Substitutions in a nanobody against a bacterial cyclophilin-like protein

The starting design is a 125-residue nanobody that sits against a bacterial cyclophilin-like domain-containing protein, mainly through its CDR2 loop. All structures and outcomes here are computed predictions, not measurements.

Target: MKILIDVADTTIAATLKGDSAAAKDFYNLLPLELTLTDYASIEKVSDLPKKLSTNGEPSGTSAKAGDLTYYAPWGNLAYFIKDFKHASGLVKLGTLDEGQELLRKSGPVPVTIRQA

Starting design: DVQLVESGGGSVQAGGSLRLSCAASGKTLSIVIMGWFRQAPGKEREGVAAGFTRYGMTYYADSVKGRFTVSLDNAENTVYLQMNSLKPEDTALYYCAATGEYTDYPLRPEEYDYWGQGTQVTVSS

Folding the sequences together gives this model.
């Protein structure tokens, strides 16, 4: 599933996993206006308005820079700026196709996420 | 600008229990790790236990494993140290500490930016 992320004057694309209940739930919440904020200089995070289903997902996963994930215990979207080791409760939703640097900027990053 | 205030210290008989609390205030949204340290007279400050605000990761010094439990209440920006089966060698000034950066070594004092004033724990035989 393709999605679009509007960051300031630029629109970038990302690809969500097929056959994922979590990714489908996220897709069906779109469009969303979010402000991504820093956690630990590793990830950009924003709360989601509803919990995603994690049915069929592993209990955790590792992440790579550019990954869009969901951290189930906090109910938030987490975009990874850096690689991160295996973490319980982390669910991979997809990855950015391009423009990873636009979301890497320190400080709050307002975005609009929408279906492609 | 994070301020840390410890409480719960005191005197207890060997084999007893105490629960320490540390409340964080100020720019608490940036906190990634909260930890407990202790220093006995004439000794260097040592890491006791630490917990991450995310991912449920906790760390313990070997000397306290199975006796102490660290827990975090993110809604209250508070870290707790439950100390059971206390021994005279646990007597020390206990410090709360916090950092906004990830580390693989959360029991090392040099990894922490913010420190409390300390609370005394005295365990009598």
């Amino acid at each position: 599933m393709k999605i679009l992320i509007d960051v300031a004057d630029t629109t970038i694309a990302a690809t969500l996993k097929g056959d994922s209940a979590a990714a489908k739930d996220f897709y069906n919440l779109l469009p969303l206006e979010l402000t991504l904020t820093d956690y630990a200089s590793i990830e950009k995070v924003s709360d989601l308005p509803k919990k995603l289903s994690t049915n069929g997902e592993p209990s955790g996963t590792s992440a790579k820079a550019g990954d869009l994930t969901y951290y189930a215990p906090w109910g938030n979207l987490a975009y990874f700026i850096k690689d991160f080791k295996h973490a319980s409760g982390l669910v991979k939703l997809g990855t950015l196709d391009e423009g990873q640097e636009l979301l890497r900027k320190s400080g709050p990053v307002p975005v609009t996420i929408r279906q492609a | 600008d994070v301020q840390l205030v410890e409480s719960g210290g005191g005197s207890v008989q060997a084999g007893g229990s105490l629960r320490l609390s540390c409340a964080a205030s100020g720019k608490t949204l940036s906190i990634v790790i909260m930890g407990w340290f202790r220093q006995a007279p004439g000794k260097e400050r040592e890491g006791v236990a630490a917990g991450f605000t995310r991912y449920g990761m906790t760390y313990y010094a070997d000397s306290v494993k199975g006796r102490f439990t660290v827990s975090l209440d993110n809604a209250e920006n508070t870290v707790y140290l439950q100390m059971n089966s206390l021994k005279p060698e646990d007597t020390a000034l206990y410090y709360c500490a916090a950092t906004g950066e990830y580390t693989d070594y959360p029991l090392r004092p040099e990894e922490y930016d913010y420190w409390g004033q300390g609370t005394q724990v005295t365990v009598s035989s």

Numbering runs sequentially along each chain, not by an antibody scheme. In the binder's CDR2, Thr53 hydrogen-bonds to target Tyr39. Arg54 lies against target Tyr39, Tyr71 and Trp74, with a salt bridge to Glu43 and a hydrogen bond to Asn76. Binder Tyr55 hydrogen-bonds to target Glu43, makes a backbone hydrogen bond with Tyr71, and rests against Tyr71, Phe84 and Ala87. Binder Met57 meets target Lys85.

From CDR1, Val32 contacts target Tyr39 and Ala40. From CDR3, Tyr102 contacts target Ile42 and Phe84 and hydrogen-bonds to Lys85. Each candidate carries binder substitutions made on the running best, initially this design.

Problem. Is Asp104Tyr, in CDR3, a favourable change for binding?

Solution. No, it is predicted to be unfavourable, and it is dropped. Asp104 has no steady target contact, yet with tyrosine the binder cannot be placed reliably. The contacts do not explain this, though losing a negative charge near target Lys85 may matter.

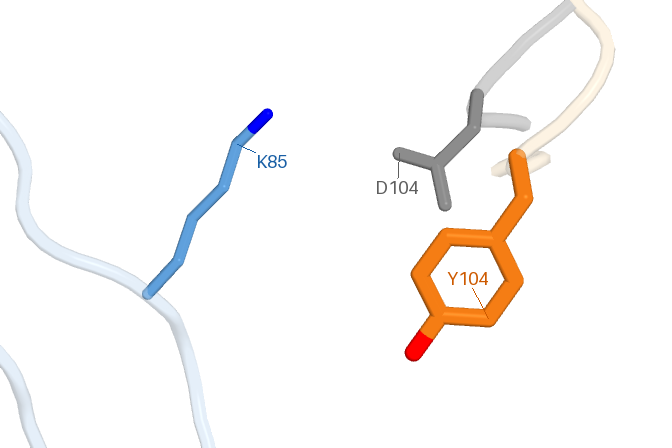
Asp104Tyr near target Lys85, with the old side chain gray, the new one orange and target residues blue. Only one of the repeated predictions is pictured each time, with dashes for its possible hydrogen bonds; the text goes by what most predictions agree on, which may be fewer bonds.

Problem. Does Met57Phe, in CDR2, make a weaker binder?

Solution. No, a stronger one is predicted, and it becomes the running best. Methionine meets only target Lys85, whereas phenylalanine also covers Phe84 and Ala87 in the same loop. Binder Tyr59 gains a hydrogen bond to Lys85. A broad, flat ring probably suits this largely nonpolar patch.

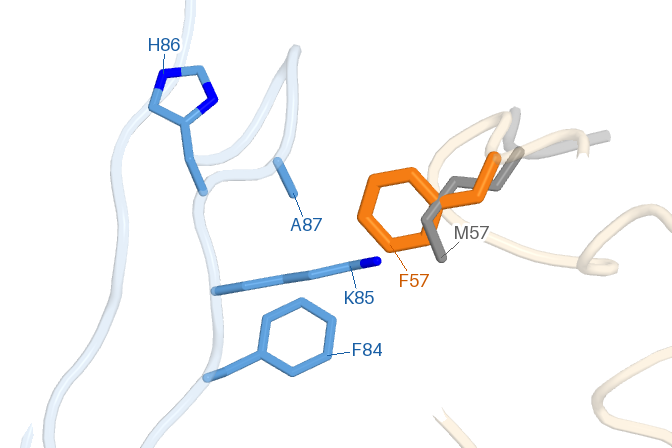
Met57Phe with target Phe84, Lys85, His86 and Ala87.

Problem. Should Glu101Thr, in CDR3, bind worse than the running best?

Solution. No, it is expected to bind about the same, and it is not kept. Glutamate only grazes target Ala40 and Ser41, and threonine makes no lasting contact, so little seems to be lost.

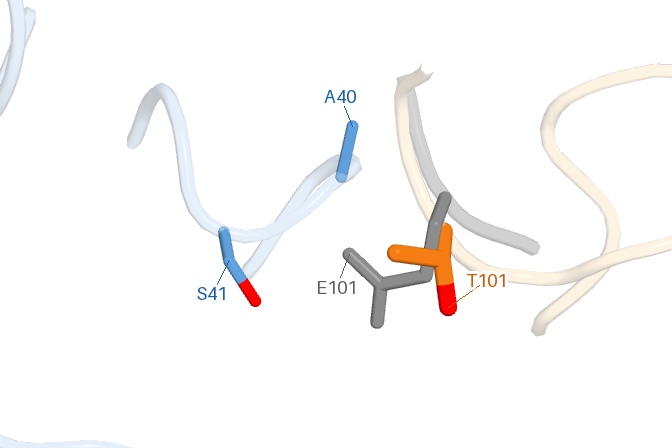
Glu101Thr with target Ala40 and Ser41.

Problem. Is Arg54Tyr + Phe57Arg + Gly100Leu + Tyr102Trp favourable?

Solution. No, it is predicted to be highly unfavourable and is discarded. No dependable complex emerges. The set removes the charge paired with target Glu43, puts a positive charge near target Lys85, and enlarges two CDR3 residues facing the target. No single substitution can be blamed.

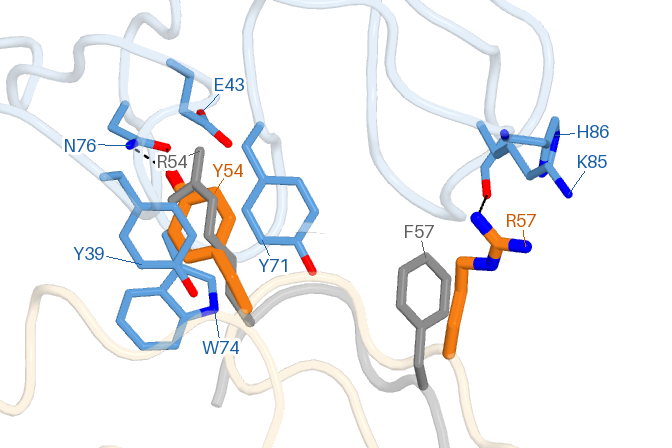
Arg54Tyr + Phe57Arg with target residues including Glu43, Tyr71, Trp74 and Lys85.

Problem. Does Phe57Ile weaken binding?

Solution. Yes, predicted binding is far weaker, so Phe57 stays. Isoleucine still meets target Phe84 and Lys85 but loses Ala87. Being hydrophobic is apparently not enough, and branching close to the backbone may fit poorly here.

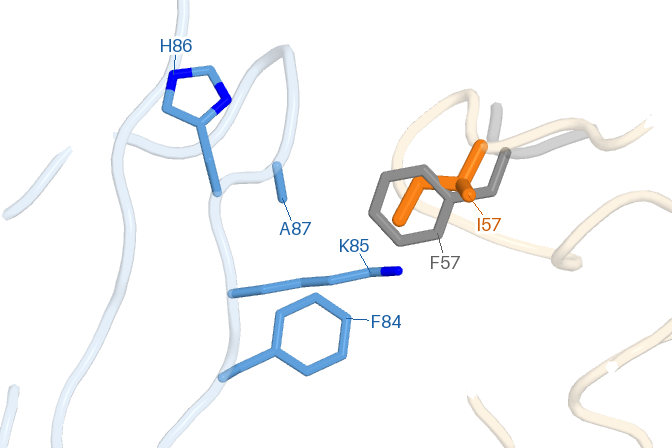
Phe57Ile with target Phe84, Lys85, His86 and Ala87.

Problem. Should Tyr55His, in CDR2, bind worse than the running best?

Solution. Yes, far worse by prediction, so it is set aside. Tyrosine hydrogen-bonds to target Glu43 while lying against Tyr71, Phe84 and Ala87. With histidine the binding position becomes uncertain, perhaps because the smaller, more polar ring cannot fill that space.

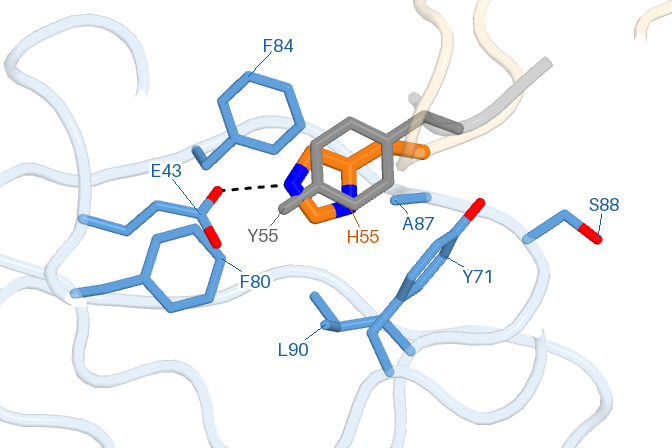
Tyr55His with target residues including Glu43, Tyr71, Phe84 and Ala87.

Problem. Is Arg54Trp, in CDR2, favourable?

Solution. No, it is computed to be very unfavourable and is not kept. Arginine threads among target Tyr39, Tyr71 and Trp74 and bonds to Glu43 and Asn76. Tryptophan yields no trustworthy placement. The site probably prefers a slender cation, which can both pair with the acid and interact with the rings.

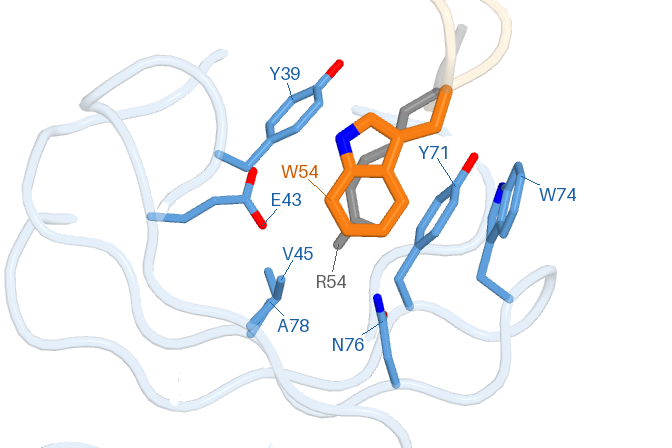
Arg54Trp with target residues including Tyr39, Glu43, Tyr71, Trp74 and Asn76.

Problem. Does Val32Asn + Gly56Arg + Gly100Arg + Tyr102Leu make a weaker binder?

Solution. Yes, a much weaker one is predicted, and it is dropped. The complex is no longer well defined. Val32 turns polar beside target Tyr39 and Ala40, and Tyr102 loses its ring beside target Ile42 and Phe84. Long arginines replace glycines that skim target Tyr71 and Ala40. These effects cannot be separated.

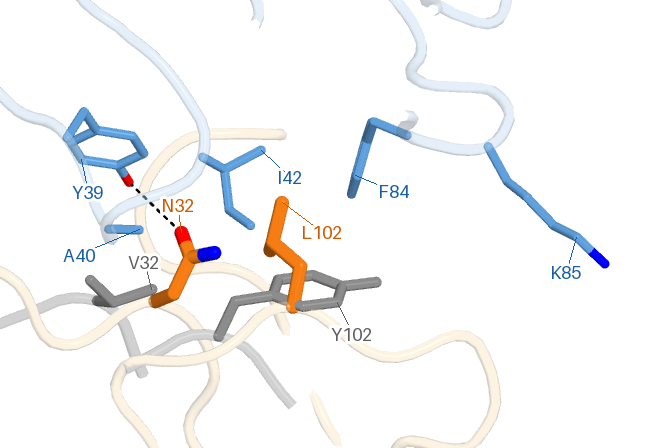
Tyr102Leu + Val32Asn with target Tyr39, Ala40, Ile42, Phe84 and Lys85.

Problem. Should Tyr55Arg bind worse than the running best?

Solution. Yes, it is expected to bind far worse, and Tyr55 remains. The binder finds no convincing position. Arginine could in principle pair with target Glu43, but it is probably a poor replacement for a ring against target Tyr71 and Phe84.

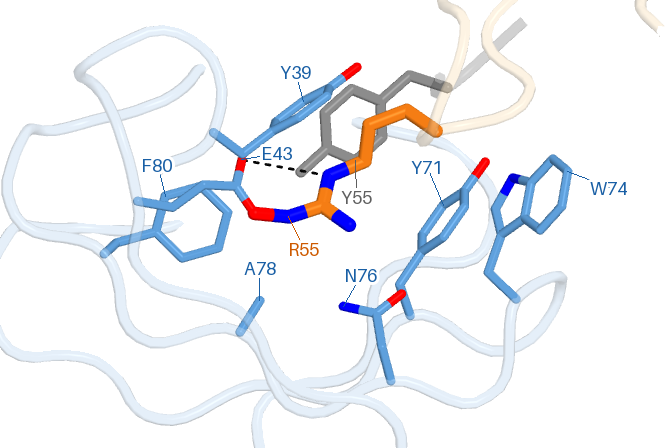
Tyr55Arg with target residues including Tyr39, Glu43, Tyr71 and Trp74.

Problem. Is Tyr55Ile a favourable change?

Solution. No, it is predicted to be strongly unfavourable and is discarded. The modelled placement is unreliable. Isoleucine is nonpolar but lacks tyrosine's reach, flat face and hydroxyl for target Glu43, suggesting that this site needs more than hydrophobicity.

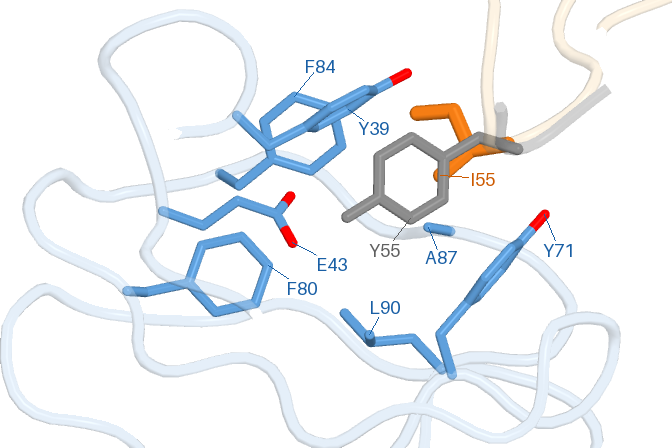
Tyr55Ile with target residues including Glu43, Tyr71, Phe84 and Ala87.

Problem. Does Phe57Leu weaken binding?

Solution. Yes, binding is predicted to weaken, so Phe57 is retained. Leucine keeps target Phe84 but loses Lys85 and Ala87, presumably covering less of the loop. Binder Tyr55 trades its contact with the target Tyr71 ring for Tyr39 and gains a backbone-to-backbone hydrogen bond with target Ser88. The contacts do not explain why leucine costs less than isoleucine.

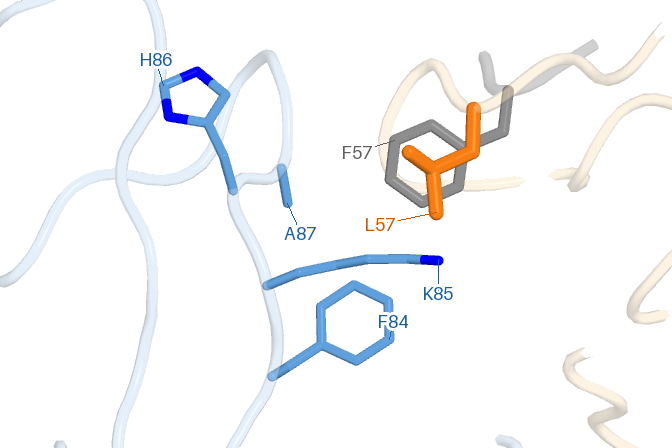
Phe57Leu with target Phe84, Lys85, His86 and Ala87.

Problem. Should Leu29Asp + Thr53Ser + Phe57Leu + Gly100Pro bind worse than the running best?

Solution. Yes, it is computed to bind worse and is set aside. Binder position 29 stays off the target, and position 100 still just brushes target Ala40. Ser53 gives up the hydrogen bond to target Tyr39 and touches Trp74. Leu57 meets target Phe84 and Lys85 but misses Ala87, and binder Tyr55 shifts as in the previous candidate. Phe57Leu is unfavourable alone, so it may account for the decline.

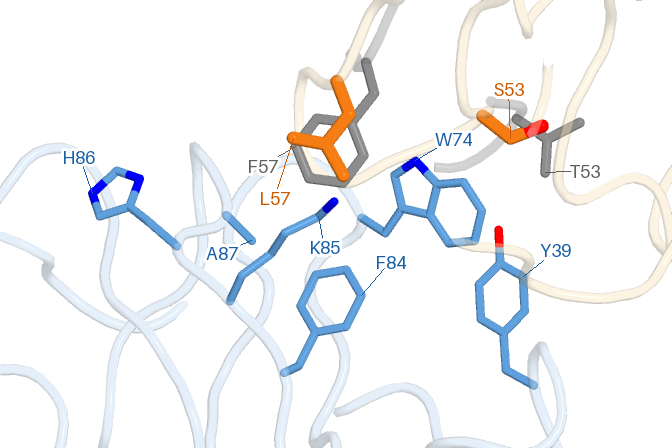
Phe57Leu + Thr53Ser with target residues including Tyr39, Trp74, Phe84 and Lys85.

Problem. Is Thr53Met + Arg54Asp + Tyr55Met + Tyr102Trp favourable?

Solution. No, the prediction is highly unfavourable, and the set is dropped. No credible arrangement is found. Asp54 would bring a like charge toward target Glu43, the side chains that hydrogen-bond from positions 53 and 55 are gone, and position 102 grows bulkier. Any of these could contribute.

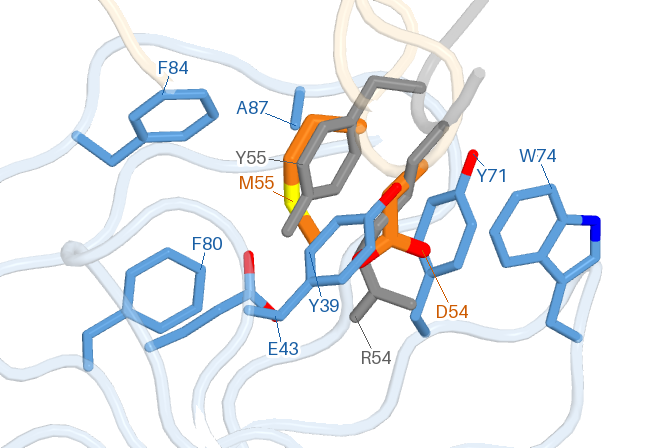
Tyr55Met + Arg54Asp with target residues including Tyr39, Glu43, Tyr71 and Phe84.

Problem. Does Tyr55Ser make a weaker binder?

Solution. Yes, far weaker by prediction, so it is not kept. The docking becomes uncertain. Serine retains a hydroxyl but is probably too short to reach target Glu43 or fill the space beside Tyr71, Phe84 and Ala87.

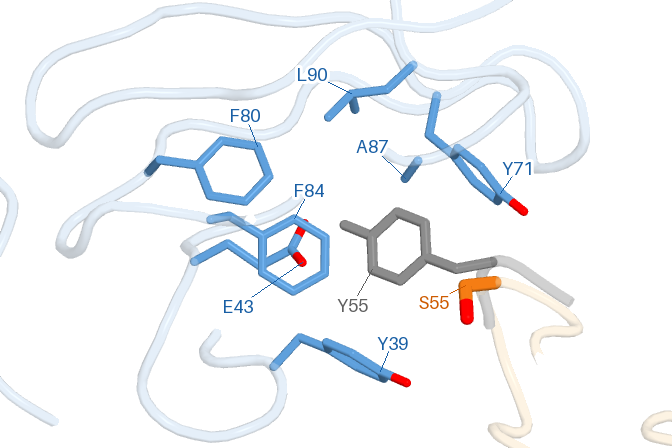
Tyr55Ser laid onto the earlier design's pose, with target residues including Glu43, Tyr71, Phe84 and Ala87.

Problem. Should Tyr55Trp bind worse than the running best?

Solution. No, it is predicted to bind better and becomes the running best. Tryptophan keeps the hydrogen bonds with target Glu43 and Tyr71 and the contacts with Phe84 and Ala87. It rests on target Tyr39 instead of the Tyr71 ring and adds a backbone-to-backbone hydrogen bond with Ser88. Binder Arg54 also settles against Glu43. A large aromatic side chain appears to supply what histidine, arginine, isoleucine and serine lack.

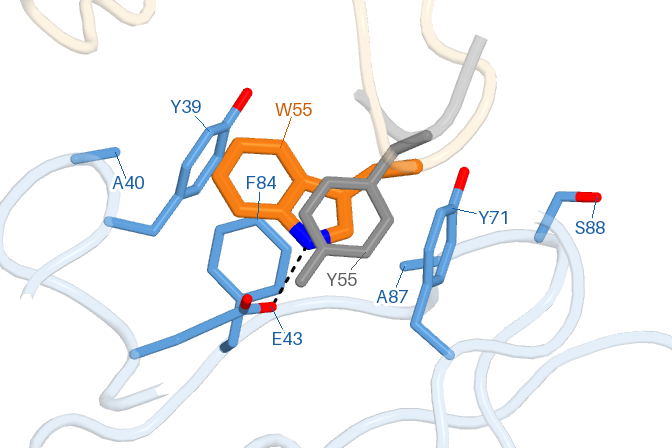
Tyr55Trp with target residues including Tyr39, Glu43, Phe84, Ala87 and Ser88.

Problem. Is Thr58Leu, in CDR2, favourable?

Solution. It is predicted to be neutral, and Thr58 stays. Neither side chain holds a contact with the target, which probably explains the indifference.

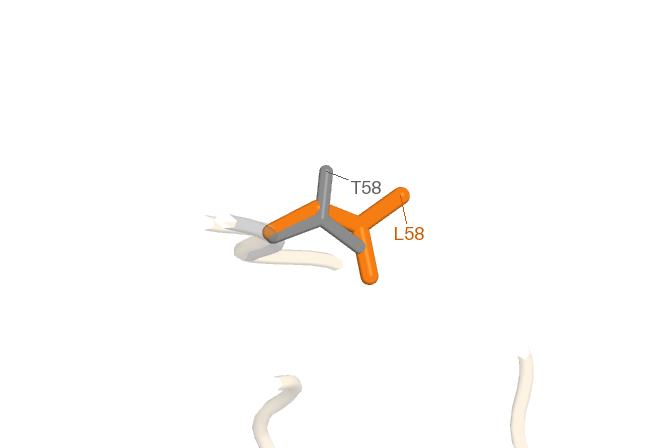
Thr58Leu, with no target residue close enough to be drawn.

Problem. Does Val32Ile + Arg54Leu + Gly56Lys + Phe57Asn weaken binding?

Solution. Yes, predicted binding is much weaker, and the set is discarded. The binder cannot be positioned with confidence. Leu54 cannot form the salt bridge to target Glu43, and Asn57 lacks the ring that covers target Phe84, Lys85 and Ala87. Positions 32 and 56 gain bulk near target Ala40 and Tyr71, respectively. The individual shares are unknown.

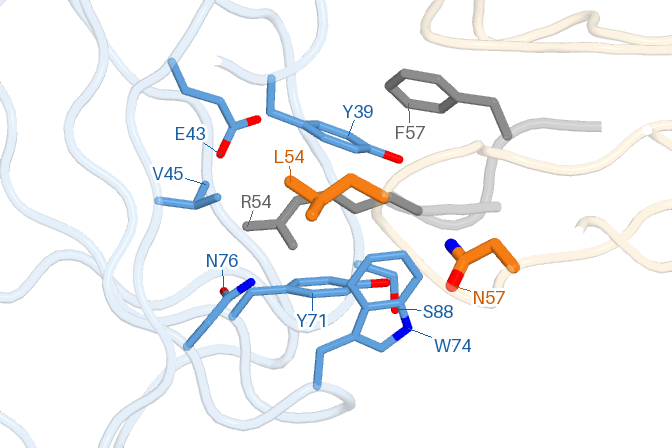
Arg54Leu + Phe57Asn with target residues including Tyr39, Glu43, Tyr71 and Trp74.

Problem. Should Thr53Tyr + Arg54Lys + Pro106Ala + Asp113Leu bind worse than the running best?

Solution. No, it is expected to bind better, and all four substitutions are carried forward. Lys54 keeps the salt bridge to target Glu43 and the contacts with Tyr39, Tyr71 and Trp74, but not the hydrogen bond to Asn76. Tyr53 loses the hydrogen bond to target Tyr39 and only skims Tyr39 and Trp74. CDR3 positions 106 and 113 stay off the target.

Elsewhere, binder Trp55 gains contact with the target Tyr71 ring while letting go of Glu43 and Ser88. Binder Glu101 gains a hydrogen bond to target Ser41, and binder Tyr102 a backbone-to-backbone one with target Ala40. The closer CDR3 engagement may help, but no one substitution can be credited.

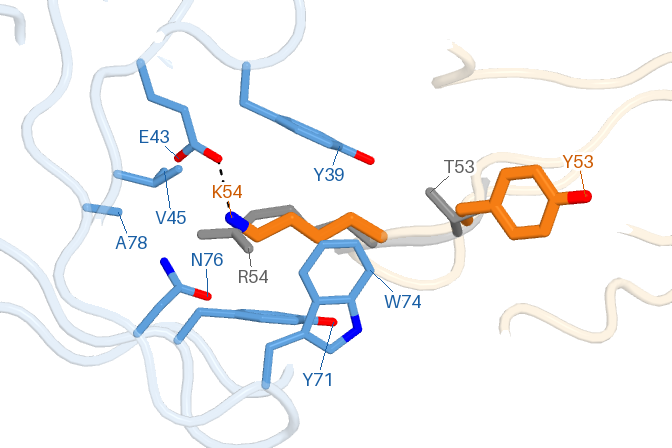
Arg54Lys + Thr53Tyr with target residues including Tyr39, Glu43, Tyr71 and Trp74.

The overall best is this last candidate, carrying Thr53Tyr + Arg54Lys + Tyr55Trp + Met57Phe + Pro106Ala + Asp113Leu. It is predicted to bind far better than the starting design, with a confidently modelled interface.

Final design: DVQLVESGGGSVQAGGSLRLSCAASGKTLSIVIMGWFRQAPGKEREGVAAGFYKWGFTYYADSVKGRFTVSLDNAENTVYLQMNSLKPEDTALYYCAATGEYTDYALRPEEYLYWGQGTQVTVSS

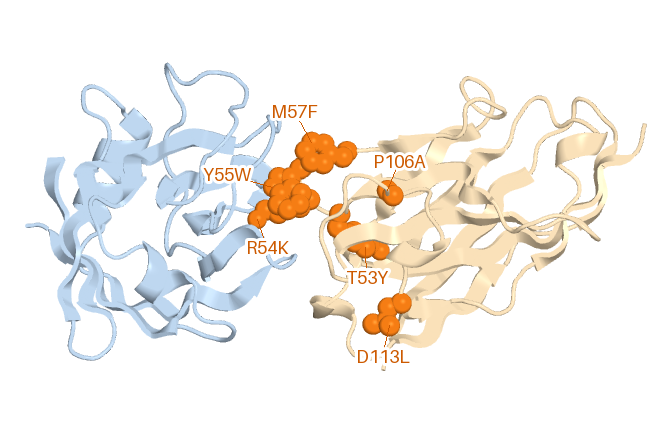
The whole final complex, with the target pale blue, the binder pale orange and side chains that differ from the start as orange spheres.

The predictions favour an interface carried by binder positions 54, 55 and 57. Position 54 suits a long, positively charged side chain, arginine or lysine, that lies among target Tyr39, Tyr71 and Trp74 and pairs with Glu43. Position 55 suits a large aromatic against target Tyr39, Tyr71, Phe84 and Ala87, with tryptophan ahead of tyrosine. Position 57 suits phenylalanine across target Phe84, Lys85 and Ala87.

Around this core, binder Val32 meets target Tyr39 and Ala40, and binder Tyr102 meets Ala40, Ile42 and Phe84, though neither is varied alone. Binder Tyr59 and Asp104 hold target Lys85 by a hydrogen bond and a salt bridge, respectively. Leucine at 58 and threonine at 101 make little predicted difference where tried.

The predictions argue against tryptophan at 54, against histidine, arginine, isoleucine or serine at 55, against leucine or isoleucine at 57, and against tyrosine at 104. Every combination that removes the positive charge at 54 also fares far worse.